The target was a peptide-methionine (S)-S-oxide reductase from Bacillales, an enzyme that repairs oxidized methionine in proteins. The site considered here consisted mostly of helices and loops, with a mixture of aromatic, aliphatic, polar and acidic side chains.

Target sequence: MEKAIFGASEFFSQEAFVTGFRGIENVRRGQLKGTNIEIVEIWFDPWKVSYEEVVNLFFDLHDPTATKGQTIKNQSFIFFTDHIQLTKAKQKKKELKHLVKNEVITDIIPVERYIDRLKESRLIS

The binder was a nanobody, which began as: EVQLVESGGGLVQPGGSLTLSCAASGSTSNIRITAWYRQAPGKKRELVAGILKSGLTAYMDSVKGRFTISRDNAKNSVYLQMNSLRAEDTAVYYCAAMEIRGGGDGKNKEYWGQGTLVTVSS

Backbone model:
């Protein structure tokens, strides 16, 4: 079992995180305390689905870009748990930057930096 | 600017099978999610199955193992194979496509078909 943690100001549809996706075993949801940022914690079997595929799922479920002059500012976060996730998340962000014309705003953050707020977010949900 | 047309609904016996089709036309390149919803009389519309542009699929629990969603990019179509049909599967089935703007003005857009009736009855 591996854990992936993401945040966004608005996920398009939370139903897409249902446990019916191949290799996803559990999804926990919450809101980061003091913000409108939704947090999802995905437990997955790395023999059935890769971390990279789970990151692609994350990118498909919200808008990870910034548009000039828009009425809503999007936020996008990947909270990595180790250096392997960091390397893979950076590569997937780089690949997305080649597919879109606006800036990819996803912040890739060590989970340790937000561990207390993330624990509170799961309690609040 | 995207139009969806469902087909394949009809009357079927319990335990039977149907294949629903959703043909998309127009500017489809930004569609990230295509999904089937259903609405039974007096009930809220519910997600049945979805397929992401990446190919990942999801299903509601009551249809898992009986229904399969698939895509044919050459025909610009999404299918719902429904097996082992039950009376509770009776509903109008709607195809929906969701445009997630990965570089546009930040607005998401939903497109809906007209619906196709599935009746499961002896």
């Amino acid at each position: 079992m591996e854990k992936a943690i993401f945040g966004a100001s608005e996920f398009f549809s939370q139903e897409a995180f249902v446990t019916g996706f191949r290799g996803i075993e559990n999804v926990r949801r919450g809101q980061l305390k003091g913000t409108n940022i939704e947090i999802v914690e995905i437990w997955f079997d790395p023999w059935k689905v890769s971390y990279e595929e789970v990151v692609n799922l994350f990118f498909d479920l919200h808008d990870p870009t910034a548009t000039k002059g828009q009425t809503i500012k999007n936020q996008s976060f990947i909270f990595f748990t180790d250096h392997i996730q960091l390397t893979k998340a950076k590569q997937k962000k780089k690949e997305l930057k080649h597919l879109v014309k606006n800036e990819v705003i996803t912040d890739i953050i060590p989970v340790e930096r937000y561990i207390d707020r993330l624990k509170e977010s799961r309690l609040i949900s | 600017e995207v139009q969806l047309v469902e087909s394949g609904g009809g009357l079927v016996q319990p335990g039977g099978s149907l294949t629903l089709s959703c043909a998309a036309s127009g500017s489809t390149s930004n569609i990230r999610i295509t999904a089937w919803y259903r609405q039974a009389p007096g009930k809220k519309r519910e997600l049945v199955a979805g397929i992401l542009k990446s190919g990942l699929t999801a299903y509601m629990d009551s249809v898992k193992g009986r229904f399969t969603i698939s895509r044919d990019n050459a025909k610009n179509s999404v299918y719902l194979q429904m097996n082992s049909l039950r009376a509770e599967d009776t509903a109008v089935y709607y195809c929906a496509a969701m445009e997630i703007r990965g570089g546009g003005d930040g607005k998401n857009k939903e497109y809906w078909g007209q619906g196709t009736l599935v009746t499961v009855s002896s």

All structures and effects on binding were computed, not measured, with each outcome estimated from a modelled interface. Every trial was compared with the best design up to that point, called the reference. Residues were numbered sequentially along each chain, not by an antibody scheme.

## Trial 1: I33V

The replacement I33V shortened a CDR1 side chain by one carbon. The starting design could not be placed reliably on the target, so I33 had no assignable contacts. Predicted binding was essentially unchanged. The variant's placement was also uncertain, and isoleucine was kept.

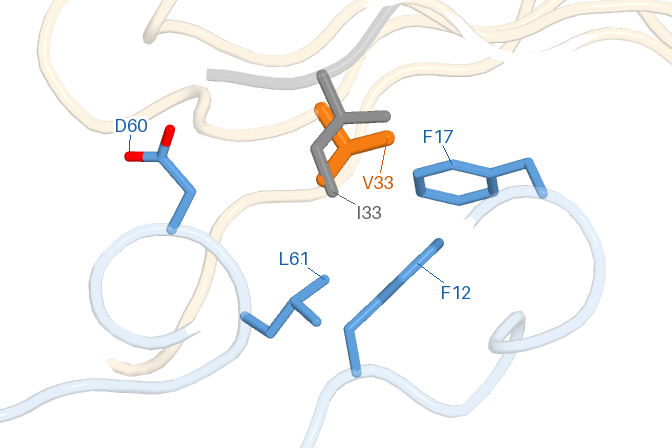
I33V near target F12, F17, D60 and L61, with the old side chain in gray, the new one in orange and target residues in blue. Each close-up shows one of several predicted models, with close polar atoms joined by dashes; only those that persist from model to model count as bonds in the text.

## Trial 2: G102I

In CDR3, G102I put a branched hydrophobic residue in place of a glycine with no known partners. The predicted effect was neutral. No dependable binding mode emerged, and the replacement was dropped.

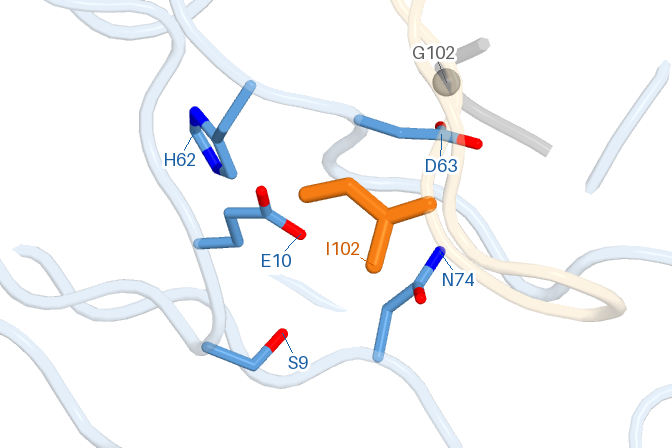
G102I near target E10, H62 and D63, with the old binder overlaid on the new pose.

## Trial 3: N30G

N30G removed a polar CDR1 side chain whose contacts were likewise undefined. Predicted affinity stayed about the same. The complex remained uncertain, and the starting design continued as the reference.

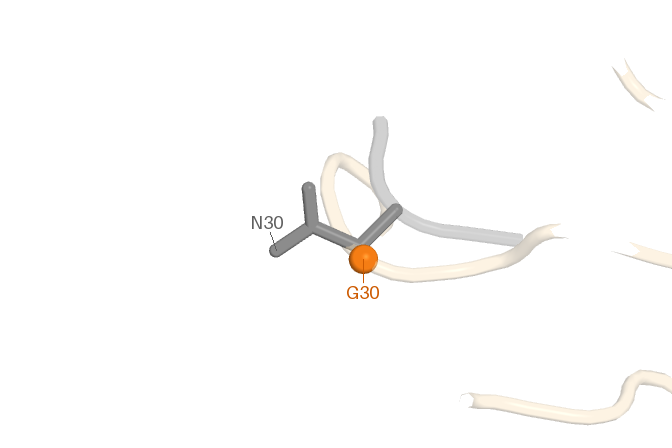
N30G, with no target residue near enough to be drawn.

## Trial 4: L56R/G102K

L56R/G102K introduced positive charges in CDR2 and CDR3, where neither old residue had established contacts. Predicted affinity increased, and this variant became the reference. The nanobody now had a credible pose, in which R56 lay against target F21 and K102 grazed target D63, T65 and N102. Basic side chains plausibly suited the site's acidic residues, although the gain could not be assigned to either replacement alone.

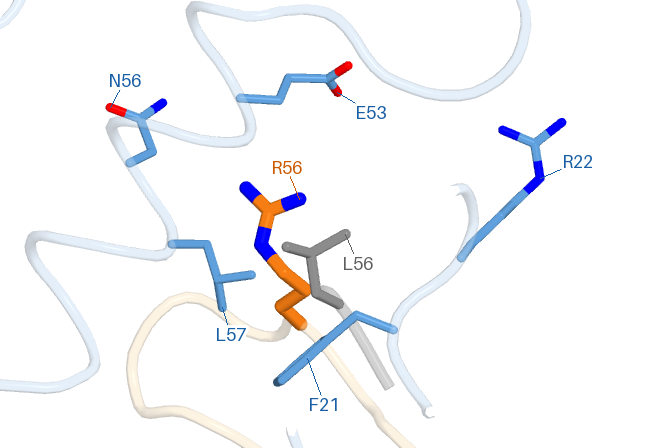
L56R among target F21, E53, N56 and L57.

## Trial 5: R32L/S54Y

R32L/S54Y altered two partners of target D60: R32 in CDR1 had formed a salt bridge with it, and S54 in CDR2 a hydrogen bond. Predicted binding was reduced, and the pair was rejected. The variant had no reliable pose. Leucine cannot pair with a carboxylate, and tyrosine may have been too long to stand in for serine, so either could have been responsible.

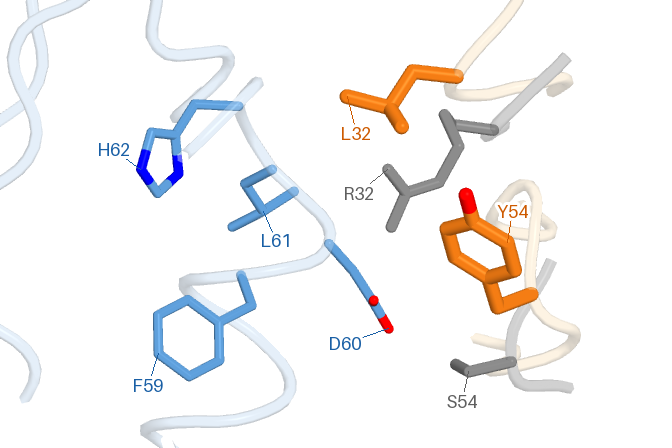
R32L/S54Y beside target F59, D60, L61 and H62.

## Trial 6: R56F/G104Y

R56F/G104Y placed aromatic rings where R56 had rested on target F21 and G104, in CDR3, had brushed target K73. The predicted effect was negative, so the reference stood. No dependable pose remained. Loss of the arginine's charge or crowding at the former glycine might have accounted for this.

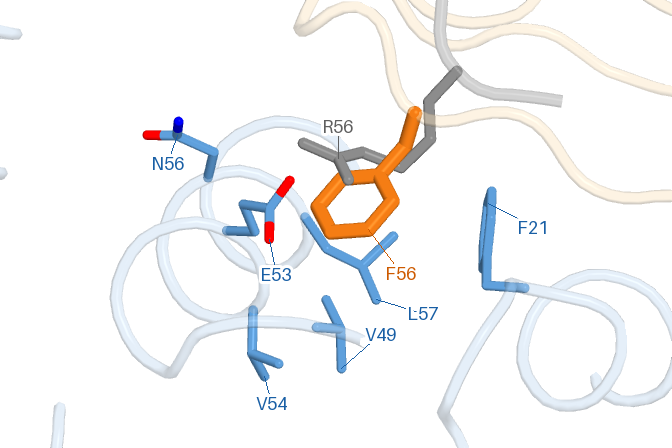
R56F near target F21, V49, E53 and L57.

## Trial 7: M98F

M98F exchanged a CDR3 methionine that lay against target F12. Predicted affinity was higher, and the replacement was carried forward. F98 met the same target residue, probably offering its ring a broader, more rigid surface. Elsewhere, binder R32 traded its salt bridge with target D60 for a hydrogen bond to that residue's backbone, binder K102 settled against target D63, and binder N108 lost contact with target F12.

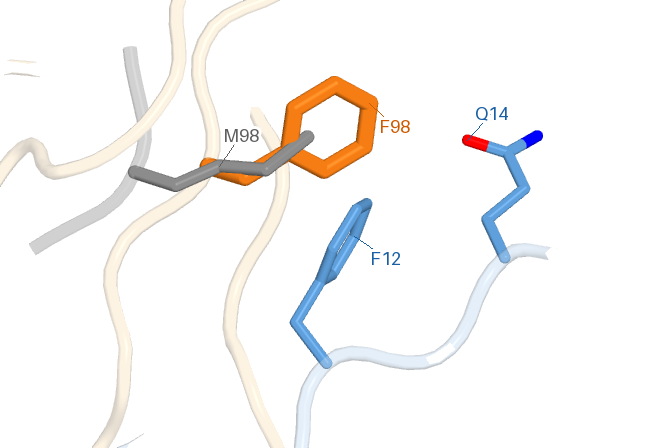
M98F beside target F12 and Q14.

## Trial 8: R56Y/E110D

R56Y/E110D changed an arginine that by now touched target N56 and formed a salt bridge with target D60, along with a CDR3 glutamate that had no consistent partner. Predicted affinity was much lower, and neither replacement was kept. The binder could no longer be positioned with confidence. As in trial 6, an aromatic residue may have been a poor substitute for arginine near acidic groups, but both trials included a second replacement.

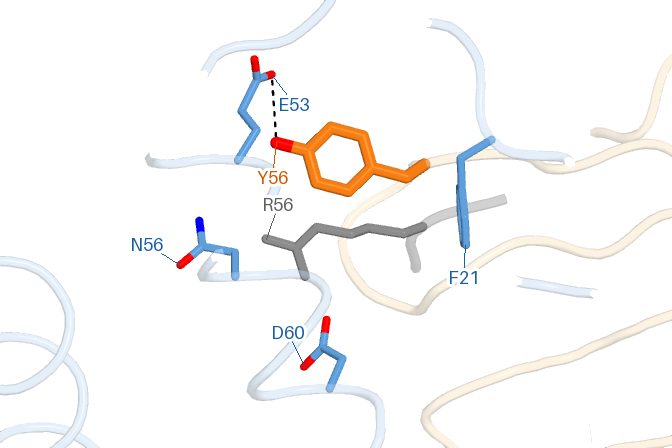
R56Y near target F21, E53, N56 and D60.

## Trial 9: G103I

G103I added a side chain where a CDR3 glycine had only skimmed target Q70, I72 and N74. The replacement was expected to enhance affinity and entered the reference. I103 nestled against target I72, Q75 and I105, while binder R32 gained a salt bridge with target D63. The isoleucine probably buried nonpolar surface that glycine could not cover.

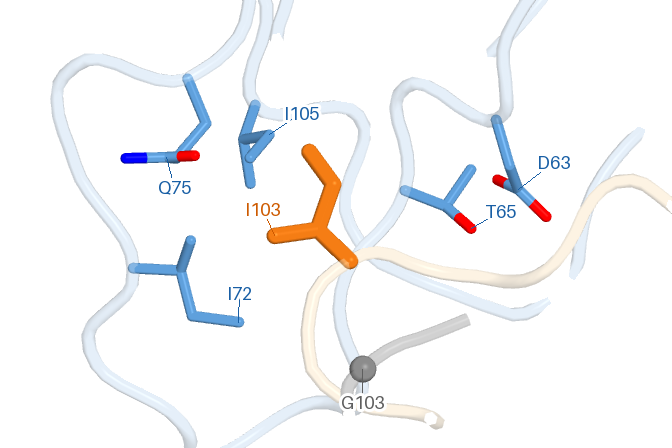
G103I among target D63, I72, Q75 and I105, with the old binder superimposed on the new pose.

## Trial 10: I100H

I100H put an imidazole ring in place of a CDR3 isoleucine lying along target L61, H62 and D63. Predicted affinity decreased, and isoleucine was retained. H100 still touched target H62 and hydrogen-bonded to the backbone of target D63, and binder R32 also reached target H62. Packing against target L61 was lost, however, which suggested that the new contacts did not compensate for a poorer hydrophobic fit.

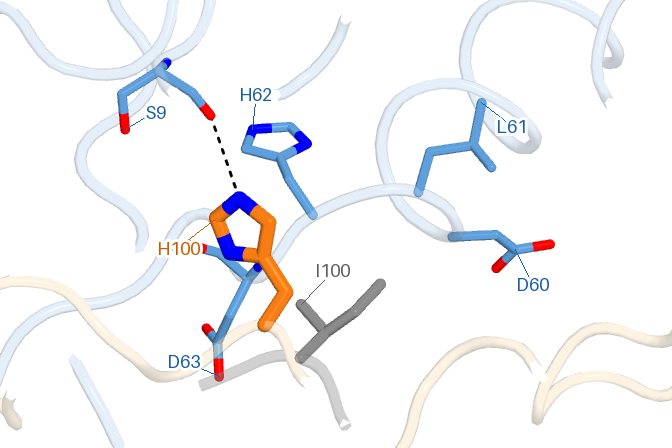
I100H beside target L61, H62 and D63.

## Trial 11: T57I

T57I replaced a CDR2 threonine in marginal contact with target G20 and F21. Predicted binding was effectively unchanged, and the replacement was not adopted. I57 only grazed target F21, so its added hydrophobicity probably went unused. A new backbone hydrogen bond between binder I103 and target D63 brought no evident benefit.

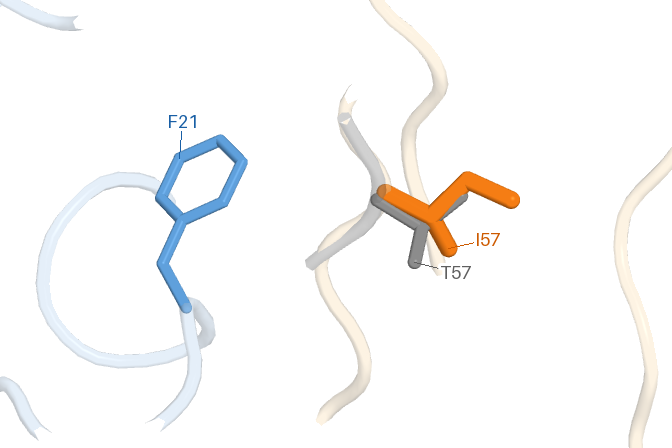
T57I next to target F21.

## Trial 12: A58S/D105S

A58S/D105S introduced two serines. In CDR2, A58 had sat against target F17, G20 and F21, whereas D105 in CDR3 had no persistent contact. Predicted binding was improved, and both were carried forward. S58 preserved the alanine's packing and added a hydrogen bond to the backbone of target F17. Binder S105 lightly touched target T67, and the backbones of binder I103 and target D63 became hydrogen-bonded. The gain may have come from the new bonds, from removing a negative charge near an acidic surface, or from both.

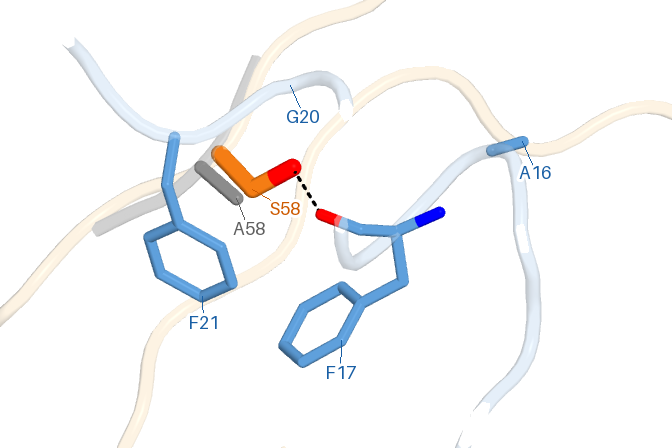
A58S among target A16, F17, G20 and F21.

## Trial 13: I51P/T57I

I51P/T57I changed two CDR2 residues with only slight contacts, I51 to target F17 and T57 to target G20 and F21. The predicted effect was strongly negative, and the variant was discarded. It had no trustworthy pose. Because T57I had been neutral on an earlier reference, proline was the likelier cause, perhaps by distorting the strand leading into CDR2.

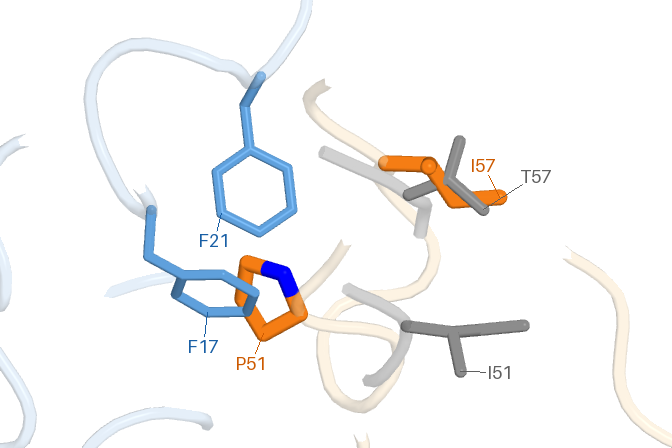
I51P/T57I near target F17 and F21, with the variant overlaid on the earlier design's pose.

## Trial 14: I100V

I100V trimmed the isoleucine that contacted target L61, H62 and D63. Predicted affinity was about the same, so the reference was retained. V100 kept all three partners, which may explain why it was tolerated where histidine was not. Binder K102 gained a hydrogen bond to target T65 and binder I103 a contact with target P64, while binder R32 lost its hydrogen bond to the backbone of target F59.

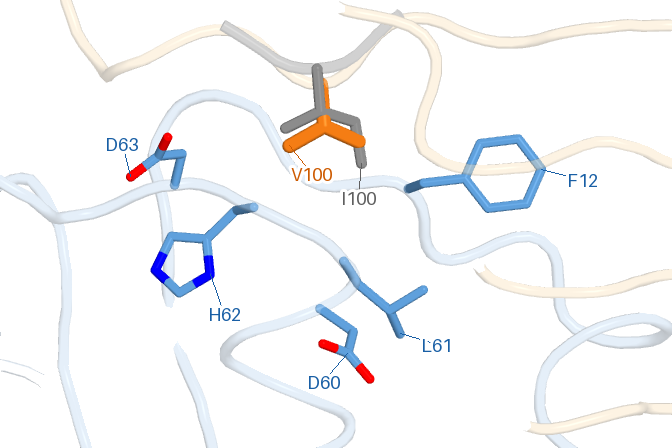
I100V beside target L61, H62 and D63.

## Trial 15: I103G

I103G reverted a residue that lay against target I72, Q75 and I105 and shared a backbone hydrogen bond with target D63. The reversion was expected to reduce affinity and was rejected. The glycine backbone bonded to target Q70 instead, and binder R56 lost a hydrogen bond to the backbone of target E53. Together with trial 9, this supported a contribution from the isoleucine's packing.

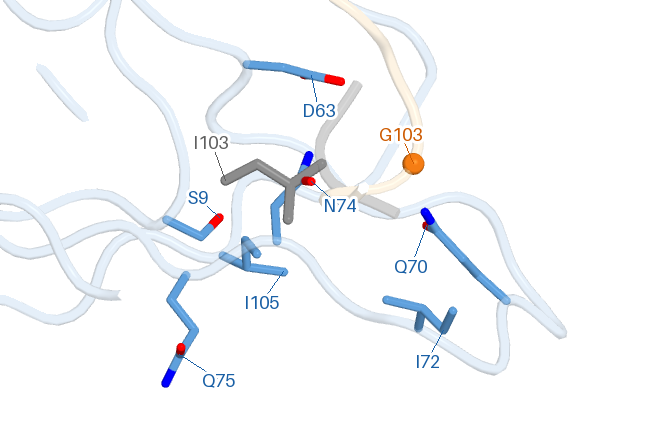
I103G among target D63, Q70, I72, Q75 and I105.

## Trial 16: S58A/K102G

S58A/K102G removed the hydroxyl bonded to the backbone of target F17, and a lysine that touched target D63 and bonded to the backbone of target A66. Predicted affinity was lower, and the reference stayed. A58 kept the packing without the hydrogen bond, while G102 bonded through its backbone to target D63. Binder I103 shifted its backbone bond from target D63 to T65 and met target P64, and binder N108 bonded to target E10. These rearrangements apparently did not offset the losses, whose separate costs remained unknown.

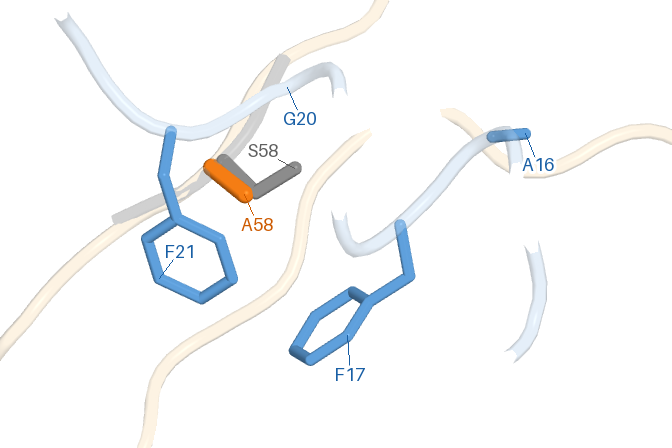
S58A beside target A16, F17, G20 and F21.

## Trial 17: F98K/I103G

F98K/I103G replaced both the ring resting on target F12 and the isoleucine contacting target I72, Q75 and I105. Predicted affinity decreased sharply, and the pair was rejected. K98 merely brushed target S13 and Q14, and G103 made a backbone hydrogen bond to target D63. Binder R32 and R56 lost their bonds to the backbones of target F59 and E53, respectively. The decline exceeded that for I103G alone, suggesting that a charged lysine was a poor partner for target F12.

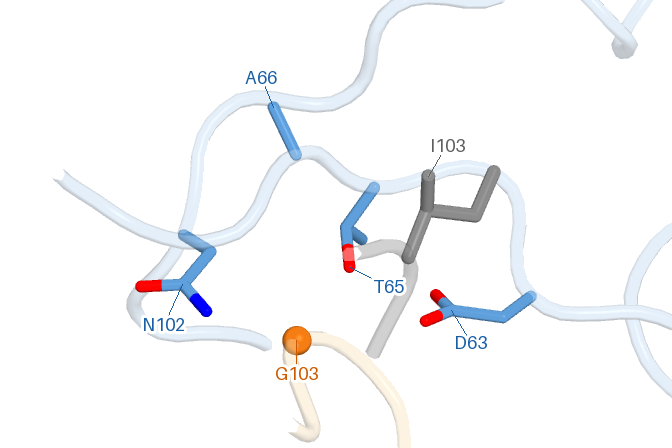
I103G near target D63, T65, A66 and N102, with the old binder superimposed on the new pose.

## The resulting design

The best design was the reference established in trial 12, carrying L56R/A58S/M98F/G102K/G103I/D105S. Its predicted affinity was much higher than that of the starting nanobody, and its interface was modelled with confidence.

Final sequence: EVQLVESGGGLVQPGGSLTLSCAASGSTSNIRITAWYRQAPGKKRELVAGILKSGRTSYMDSVKGRFTISRDNAKNSVYLQMNSLRAEDTAVYYCAAFEIRKIGSGKNKEYWGQGTLVTVSS

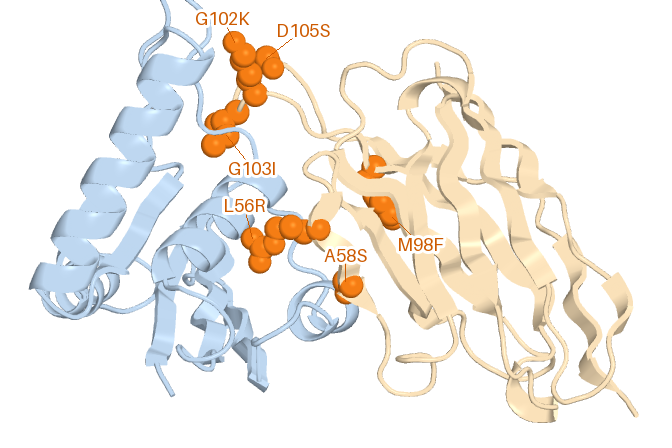
The whole final complex, with the target in pale blue, the binder in pale orange and side chains that differ from the start as orange spheres.

Against this target, the predictions most clearly favored hydrophobic side chains at three CDR3 positions: phenylalanine at 98 against target F12, isoleucine or valine at 100 along target L61 to D63, and isoleucine at 103 against target I72, Q75 and I105. Single replacements supported each preference.

Around target E53, D60 and D63, they favored basic or hydrogen-bonding binder residues, namely R32, S54, R56 and K102. They also favored serine at binder position 58, bonded to the backbone of target F17, together with serine at binder position 105. These preferences were less certain because they rested on paired replacements. Binder I33, Y37, L47, L52 and Y59 completed the interface, chiefly along target F12 to F21, but their side-chain requirements were not established.

The predictions argued against histidine at binder position 100, glycine at 103 and lysine at 98 and, more tentatively, against proline at 51, aromatic residues at 56 and removal of the polar partners of target D60.